User: The target is the Thoeris protein ThsB, a bacterial TIR-like domain-containing protein.

Target sequence: MEHPRAFISFRMEDRWARDFLREHARNAKDEVEFIDYSIQDPFDSSWKNKCKLRIAETKGTIVLIGATTYQSEPVEWEIKETLEQGHQIFGIQVNDGETHPLPKGIPSESVIRWDFTQISSRLSTWV

Starting minibinder: MSAELFYSPEEAIEMLRHAIRLIREARRKLESGEMSLEEALADIRLGEKFYDIASEFLEEEARRQ

Predicted starting complex, target first:
């Protein structure tokens, strides 16, 4: 009965995509708990320790890829930490009709377009 | 909408694009049998919700000009 937990890594200008994803999951009744920390100061070392624990509580990380995501050091760190913990990861190109540069560390084959069927399918394998 | 959820015009435009796409895909999947009526209506209602939110932000921006 426990729902899988997913960490969402994103830039604040892409918060609309996180909100859309959360509401879709609620509406689908296959509730995935979403955890994020991406709004914190990236230079706060306490931030990274807390984020490491949050990622450890999840089955994997979803990276929301917008126009500036590839520039984000916090997103890059969150990807690296996810992979170091041996957790699963995939990215979503959130802007329809756009293909933005990928942040460092995410494999290109792990990036999909925004499609709730594909997103749900990926999350269902995170048991 | 709280101040923490305030969207820029660029964000609102992306919300509109995704809301419209969600509704369009729900209709297509319903017609093809990929999606039940209940599932399609849920997606349509979600798209309507985000469409309305985005529209409210854009209308407010238009009034400020």
């Amino acid at each position: 009965m426990e729902h899988p937990r997913a960490f969402i890594s994103f830039r604040m200008e892409d918060r609309w995509a996180r909100d859309f994803l959360r509401e879709h999951a609620r509406n689908a009744k296959d509730e995935v708990e979403f955890i994020d920390y991406s709004i914190q100061d990236p230079f706060d070392s306490s931030w990274k320790n807390k984020c490491k624990l949050r990622i450890a509580e999840t089955k994997g990380t979803i990276v929301l890829i917008g126009a500036t995501t590839y520039q984000s050091e916090p997103v890059e760190w969150e990807i690296k930490e996810t992979l170091e913990q041996g957790h699963q990861i995939f990215g979503i190109q959130v802007n329809d009709g756009e293909t933005h540069p990928l942040p460092k560390g995410i494999p290109s084959e792990s990036v999909i377009r925004w499609d709730f069927t594909q997103i749900s399918s990926r999350l269902s394998t995170w048991v | 909408m709280s101040a923490e959820l305030f969207y820029s015009p660029e964000e609102a435009i992306e919300m509109l694009r995704h809301a419209i796409r969600l509704i369009r895909e729900a209709r297509r999947k319903l017609e093809s049998g990929e999606m039940s009526l209940e599932e399609a209506l849920a997606d349509i209602r979600l798209g309507e919700k985000f469409y309305d939110i985005a529209s409210e932000f854009l209308e407010e921006e238009a009034r400020r000009q």

All structures and binding outcomes here are computed predictions, not laboratory measurements.

Will the target be bound less tightly after E14Q in the binder?

Advisor: No, E14Q is predicted to bind about equally tightly. Position 14 lies in helix 1, but neither version docks convincingly, so there are no contacts to compare. The starting design remains the parent, on which the next candidate is built.

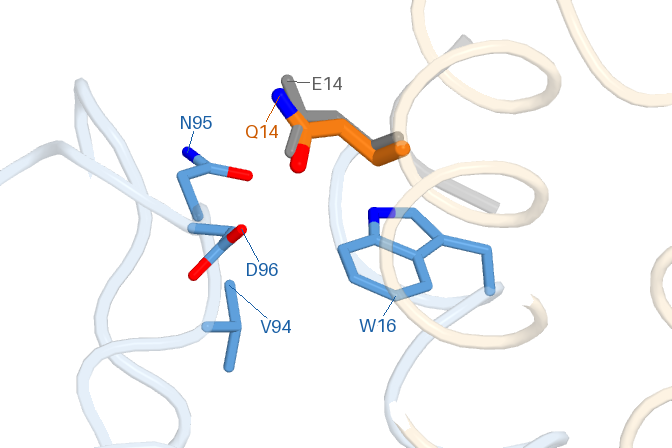
E14Q with target W16, V94, N95 and D96, showing the old side chain in gray, the new in orange and target residues in blue. These views use one predicted model apiece and draw its polar contacts as dashes; the discussion ignores those that don't recur across predictions.

User: Rate L46R: helps, hurts, or neutral?

Advisor: L46R hurts predicted binding. It trades a hydrophobic side chain in helix 2 for a positive one, but with neither design reliably placed, the cause is unclear.

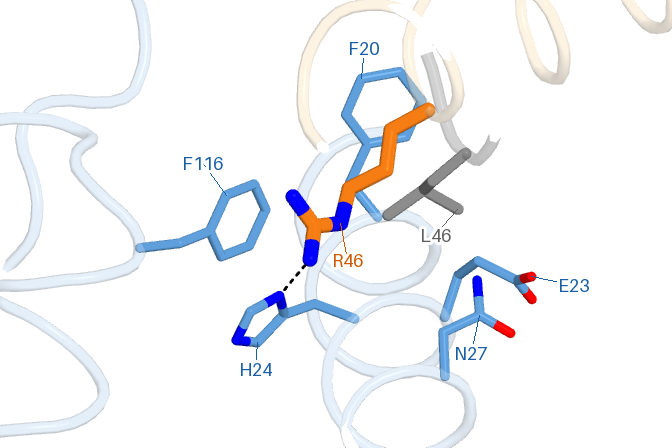
L46R with target F20, E23, H24, N27 and F116.

User: F50V: keep or toss, binding-wise?

Advisor: Toss F50V; modelled binding worsens. Valine is smaller than phenylalanine and less suited to a helix, which might matter in helix 2, though there is no trustworthy pose to check.

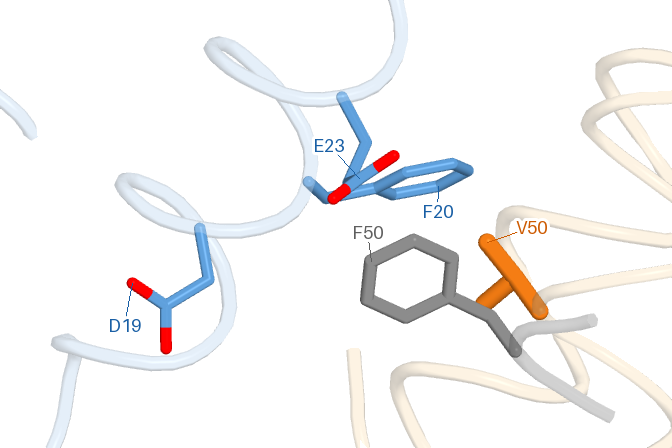
F50V with target D19, F20 and E23.

User: Where does the Y7D candidate land relative to the parent?

Advisor: Far above it in the predictions. With tyrosine at this loop position, the binder has no dependable placement; with aspartate, it docks and forms a salt bridge to target R15. That charge pair plausibly anchors the loop. The Y7D candidate becomes the parent.

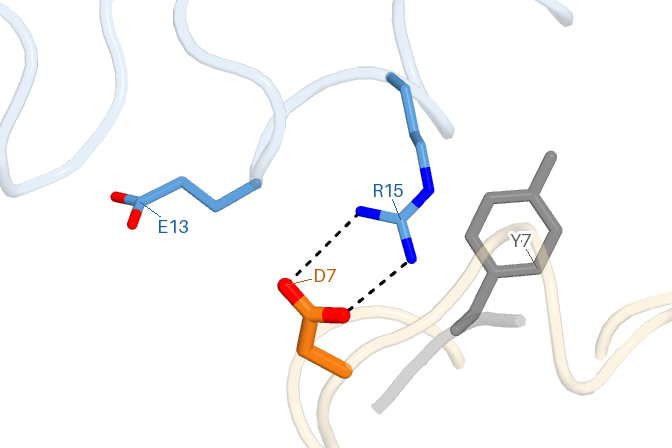
Y7D with target E13 and R15, the old binder overlaid on the new pose.

User: Quick question: does F50Y make the binder bind the target better?

Advisor: No, F50Y is predicted to bind far worse. In the parent, binder F50 rests against target D19, F20 and E23, whereas the candidate's placement becomes uncertain. The added hydroxyl may be hard to accommodate there.

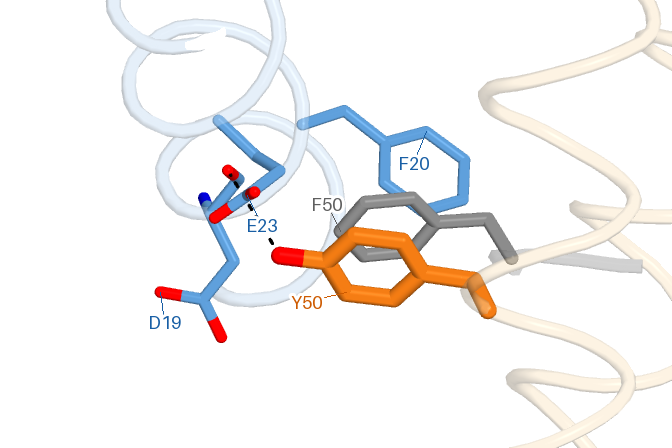
F50Y with target D19, F20 and E23.

User: What consequence does E14Q have for binding now that Y7D is present?

Advisor: Predicted binding becomes stronger. Both side chains touch target W16 and N95 and hydrogen-bond to the target's D96 backbone. Glutamine also packs against D96, and binder R17 gains a salt bridge to it. Removing a negative charge beside that aspartate probably helps, a benefit not seen before the binder docks reliably. The parent is now Y7D/E14Q.

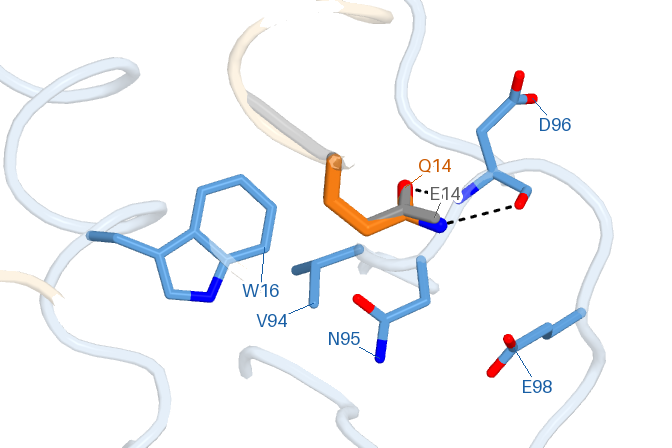
E14Q with target W16, V94, N95, D96 and E98.

User: Will the target be bound less tightly after L5W?

Advisor: Yes, less tightly, by prediction. The binder's loop leucine contacts target W16 and D19, while tryptophan keeps only D19. Binder A3 gains a backbone hydrogen bond to target R15, apparently too little compensation.

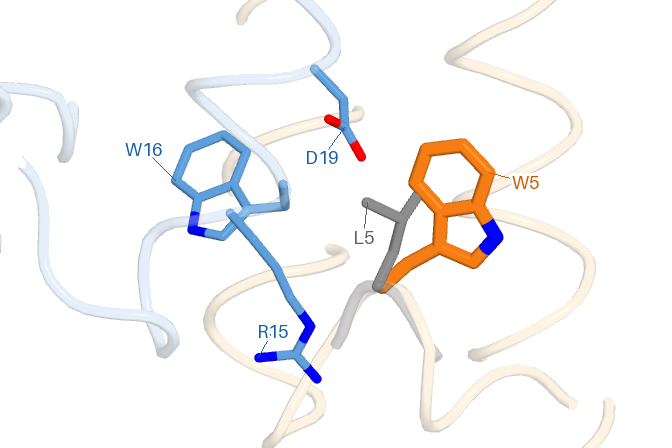
L5W with target R15, W16 and D19.

User: Rate M15W: helps, hurts, or neutral?

Advisor: M15W hurts computed binding badly. In helix 1, methionine lies against target W16 and F20. Tryptophan keeps both, adds target D19 and E23, and hydrogen-bonds to the W16 backbone. Despite further gains elsewhere, binder L5 loses target W16, and binder A19 and L22 lose target F20. The bulky ring seems to pry its neighbours away.

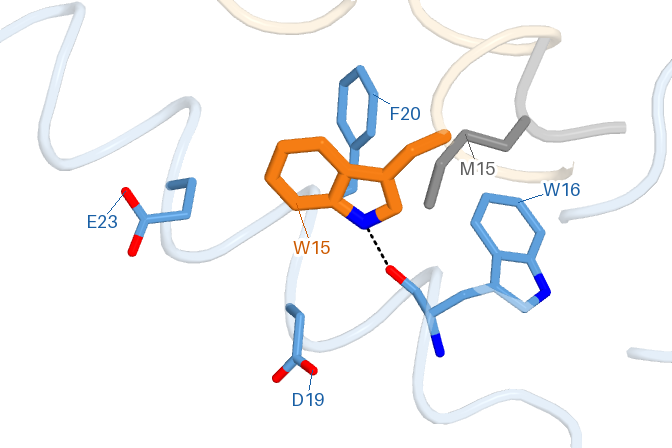
M15W with target W16, D19, F20 and E23.

User: Q14R: keep or toss?

Advisor: Toss Q14R; predicted binding worsens sharply. Arginine gains a salt bridge to target E98 and a hydrogen bond to target N95, but gives up glutamine's contacts with target D96. Binder L5 and E11 also leave target W16, and binder H18 loses its hydrogen bond to the target's V94 backbone. Those losses likely outweigh the new charge pair.

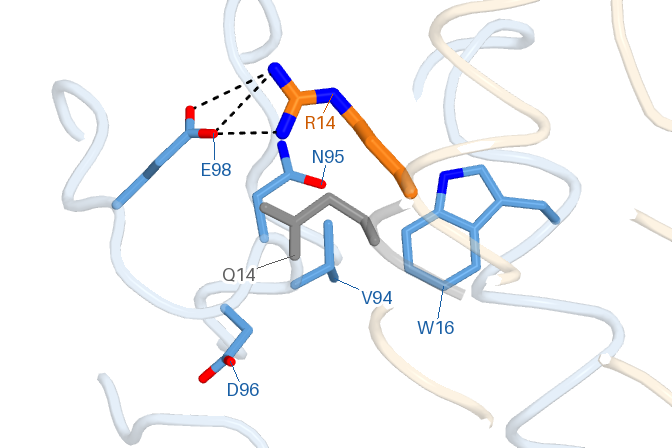
Q14R with target W16, V94, N95, D96 and E98.

User: Where does Q14N land relative to the parent?

Advisor: On par, as modelled. Asparagine still touches target W16 and N95 and bonds to the target's D96 backbone, exchanging packing against D96 for a hydrogen bond to N95. Either neutral amide appears to fit, and the parent keeps Q14.

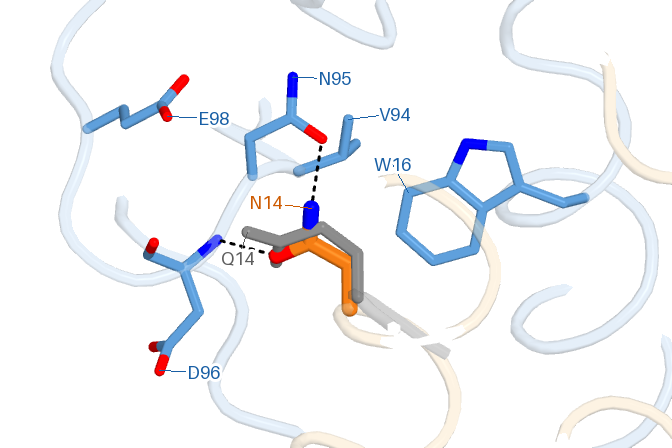
Q14N with target W16, V94, N95, D96 and E98.

User: Does H18N make the binder bind better?

Advisor: No, H18N is expected to bind far worse. This helix 1 histidine sits among target W16, F20 and W114 and hydrogen-bonds to the target's V94 backbone. With asparagine, no credible binding arrangement emerges, suggesting that a small polar group cannot replace the ring's packing.

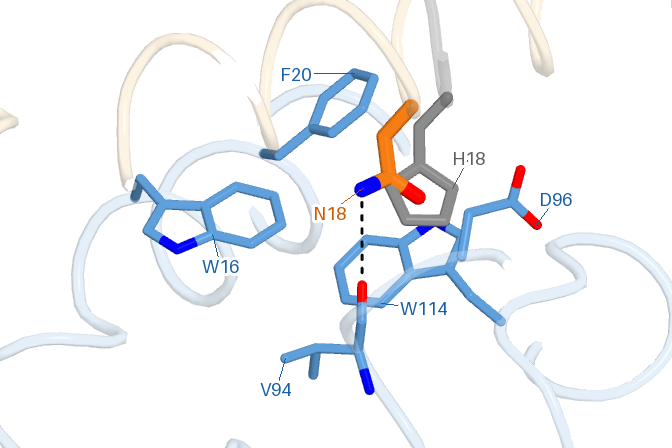
H18N with target W16, F20, V94, D96 and W114.

User: What consequence does E11Q have for binding?

Advisor: Computed binding becomes stronger. This helix 1 position touches target W16 either way, but glutamine adds a hydrogen bond to the backbone of target E13. Its amide can donate a hydrogen bond where glutamate cannot, which may explain the gain. The substitution joins Y7D/E14Q in the parent.

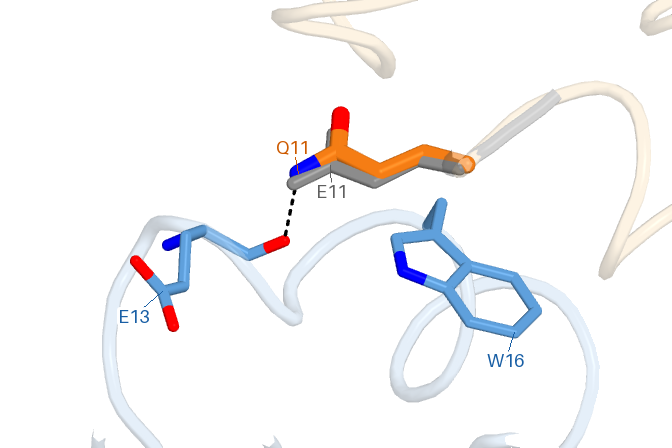
E11Q with target E13 and W16.

User: Will the target be bound less tightly after M15Y?

Advisor: Yes, M15Y is predicted to bind much less tightly. Tyrosine hydrogen-bonds to target R15, D19 and the W16 backbone, but loses methionine's contact with target F20. The binder shifts, and in its loop L5 loses target D19 and F6 loses target W16. As with tryptophan, a rigid ring seems a poor replacement for flexible methionine.

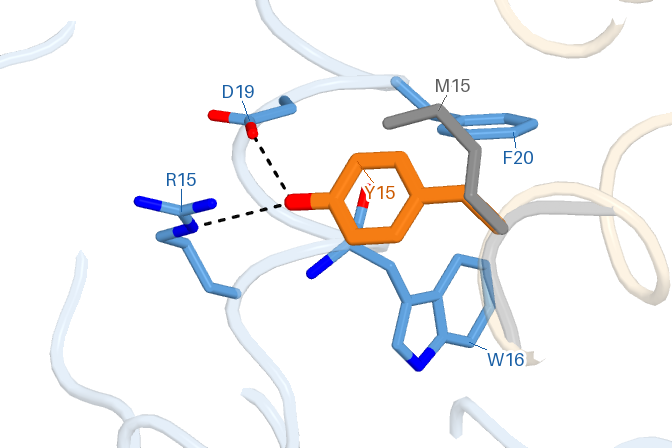
M15Y with target R15, W16, D19 and F20, the old binder overlaid on the new pose.

User: Rate Q14E: helps, hurts, or neutral?

Advisor: Q14E hurts modelled binding. Glutamate retains glutamine's contacts with target W16, N95 and D96, yet binder R17 loses its salt bridge to D96, and binder D43 its hydrogen bond to target H24. This reversal supports the idea that a negative charge here interferes with that salt bridge.

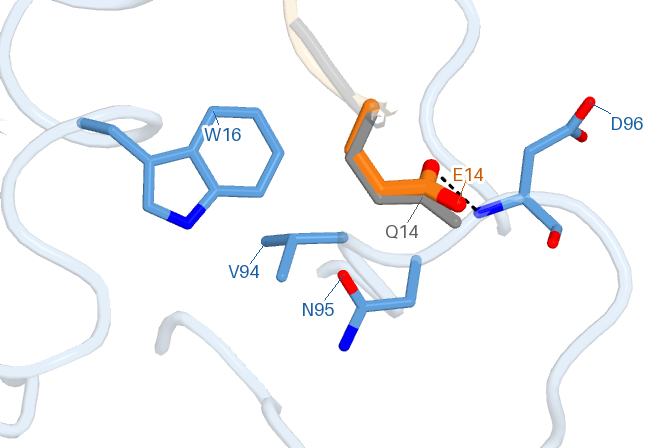
Q14E with target W16, V94, N95 and D96.

User: H18V: keep or toss?

Advisor: Toss H18V; predicted binding worsens. Valine still meets target W16, F20 and W114 and adds F116, but cannot make histidine's hydrogen bond to the target's V94 backbone. Binder D43 also loses its bond to target H24. Hydrophobic packing apparently does only part of histidine's job.

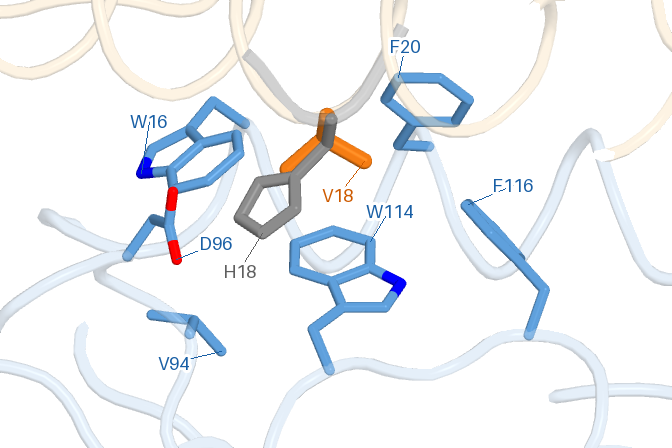
H18V with target W16, F20, V94, D96, W114 and F116.

User: Where does F50L land relative to the parent?

Advisor: Below it in predicted binding. Phenylalanine spans target D19, F20 and E23, while leucine reaches only F20. Binder A42 and L46 pick up target N27, but binder A19 and L46 lose target F20. The smaller side chain probably covers this patch less well.

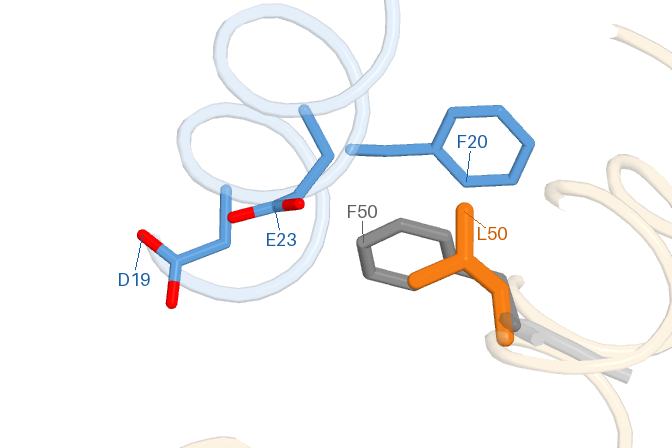
F50L with target D19, F20 and E23.

User: Which candidate is best overall?

Advisor: Y7D/E11Q/E14Q, which is predicted to bind far better than the start and has a confidently modelled interface.

Its sequence: MSAELFDSPEQAIQMLRHAIRLIREARRKLESGEMSLEEALADIRLGEKFYDIASEFLEEEARRQ

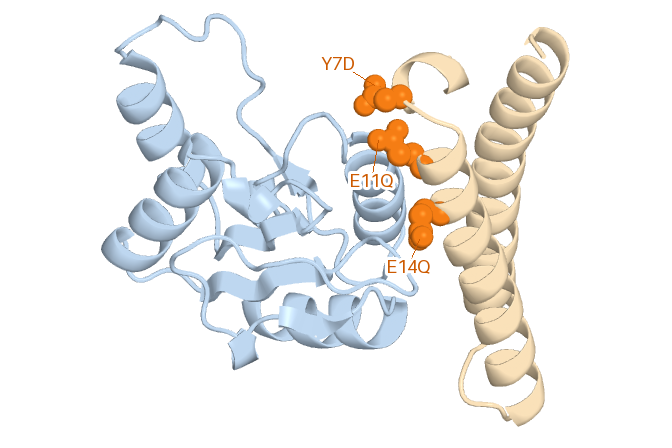
The whole final complex, with the target pale blue, the binder pale orange and the Y7D/E11Q/E14Q side chains as orange spheres.

User: What does this target want from a binder?

Advisor: The predictions favor close packing around target W16 and F20, supplied by the binder's leucine at 5, flexible methionine at 15, phenylalanine at 50 and histidine at 18, which also bonds to the target backbone. Binder F6, A19, L22 and L46 extend that surface.

Around it, they favor aspartate at binder position 7 for target R15, glutamine at 11 for the backbone of target E13, and a neutral amide at 14 beside target D96, which pairs with binder R17 and R21.

In the binder, they disfavor tryptophan at 5, tyrosine at 7, either charge at 14, large aromatics at 15, asparagine or valine at 18, and smaller or hydroxyl-bearing replacements at 50. Arginine at 46 also fares worse, though without a reliable pose to explain why. Extra polar contacts tend not to pay when they cost packing against target W16 and F20.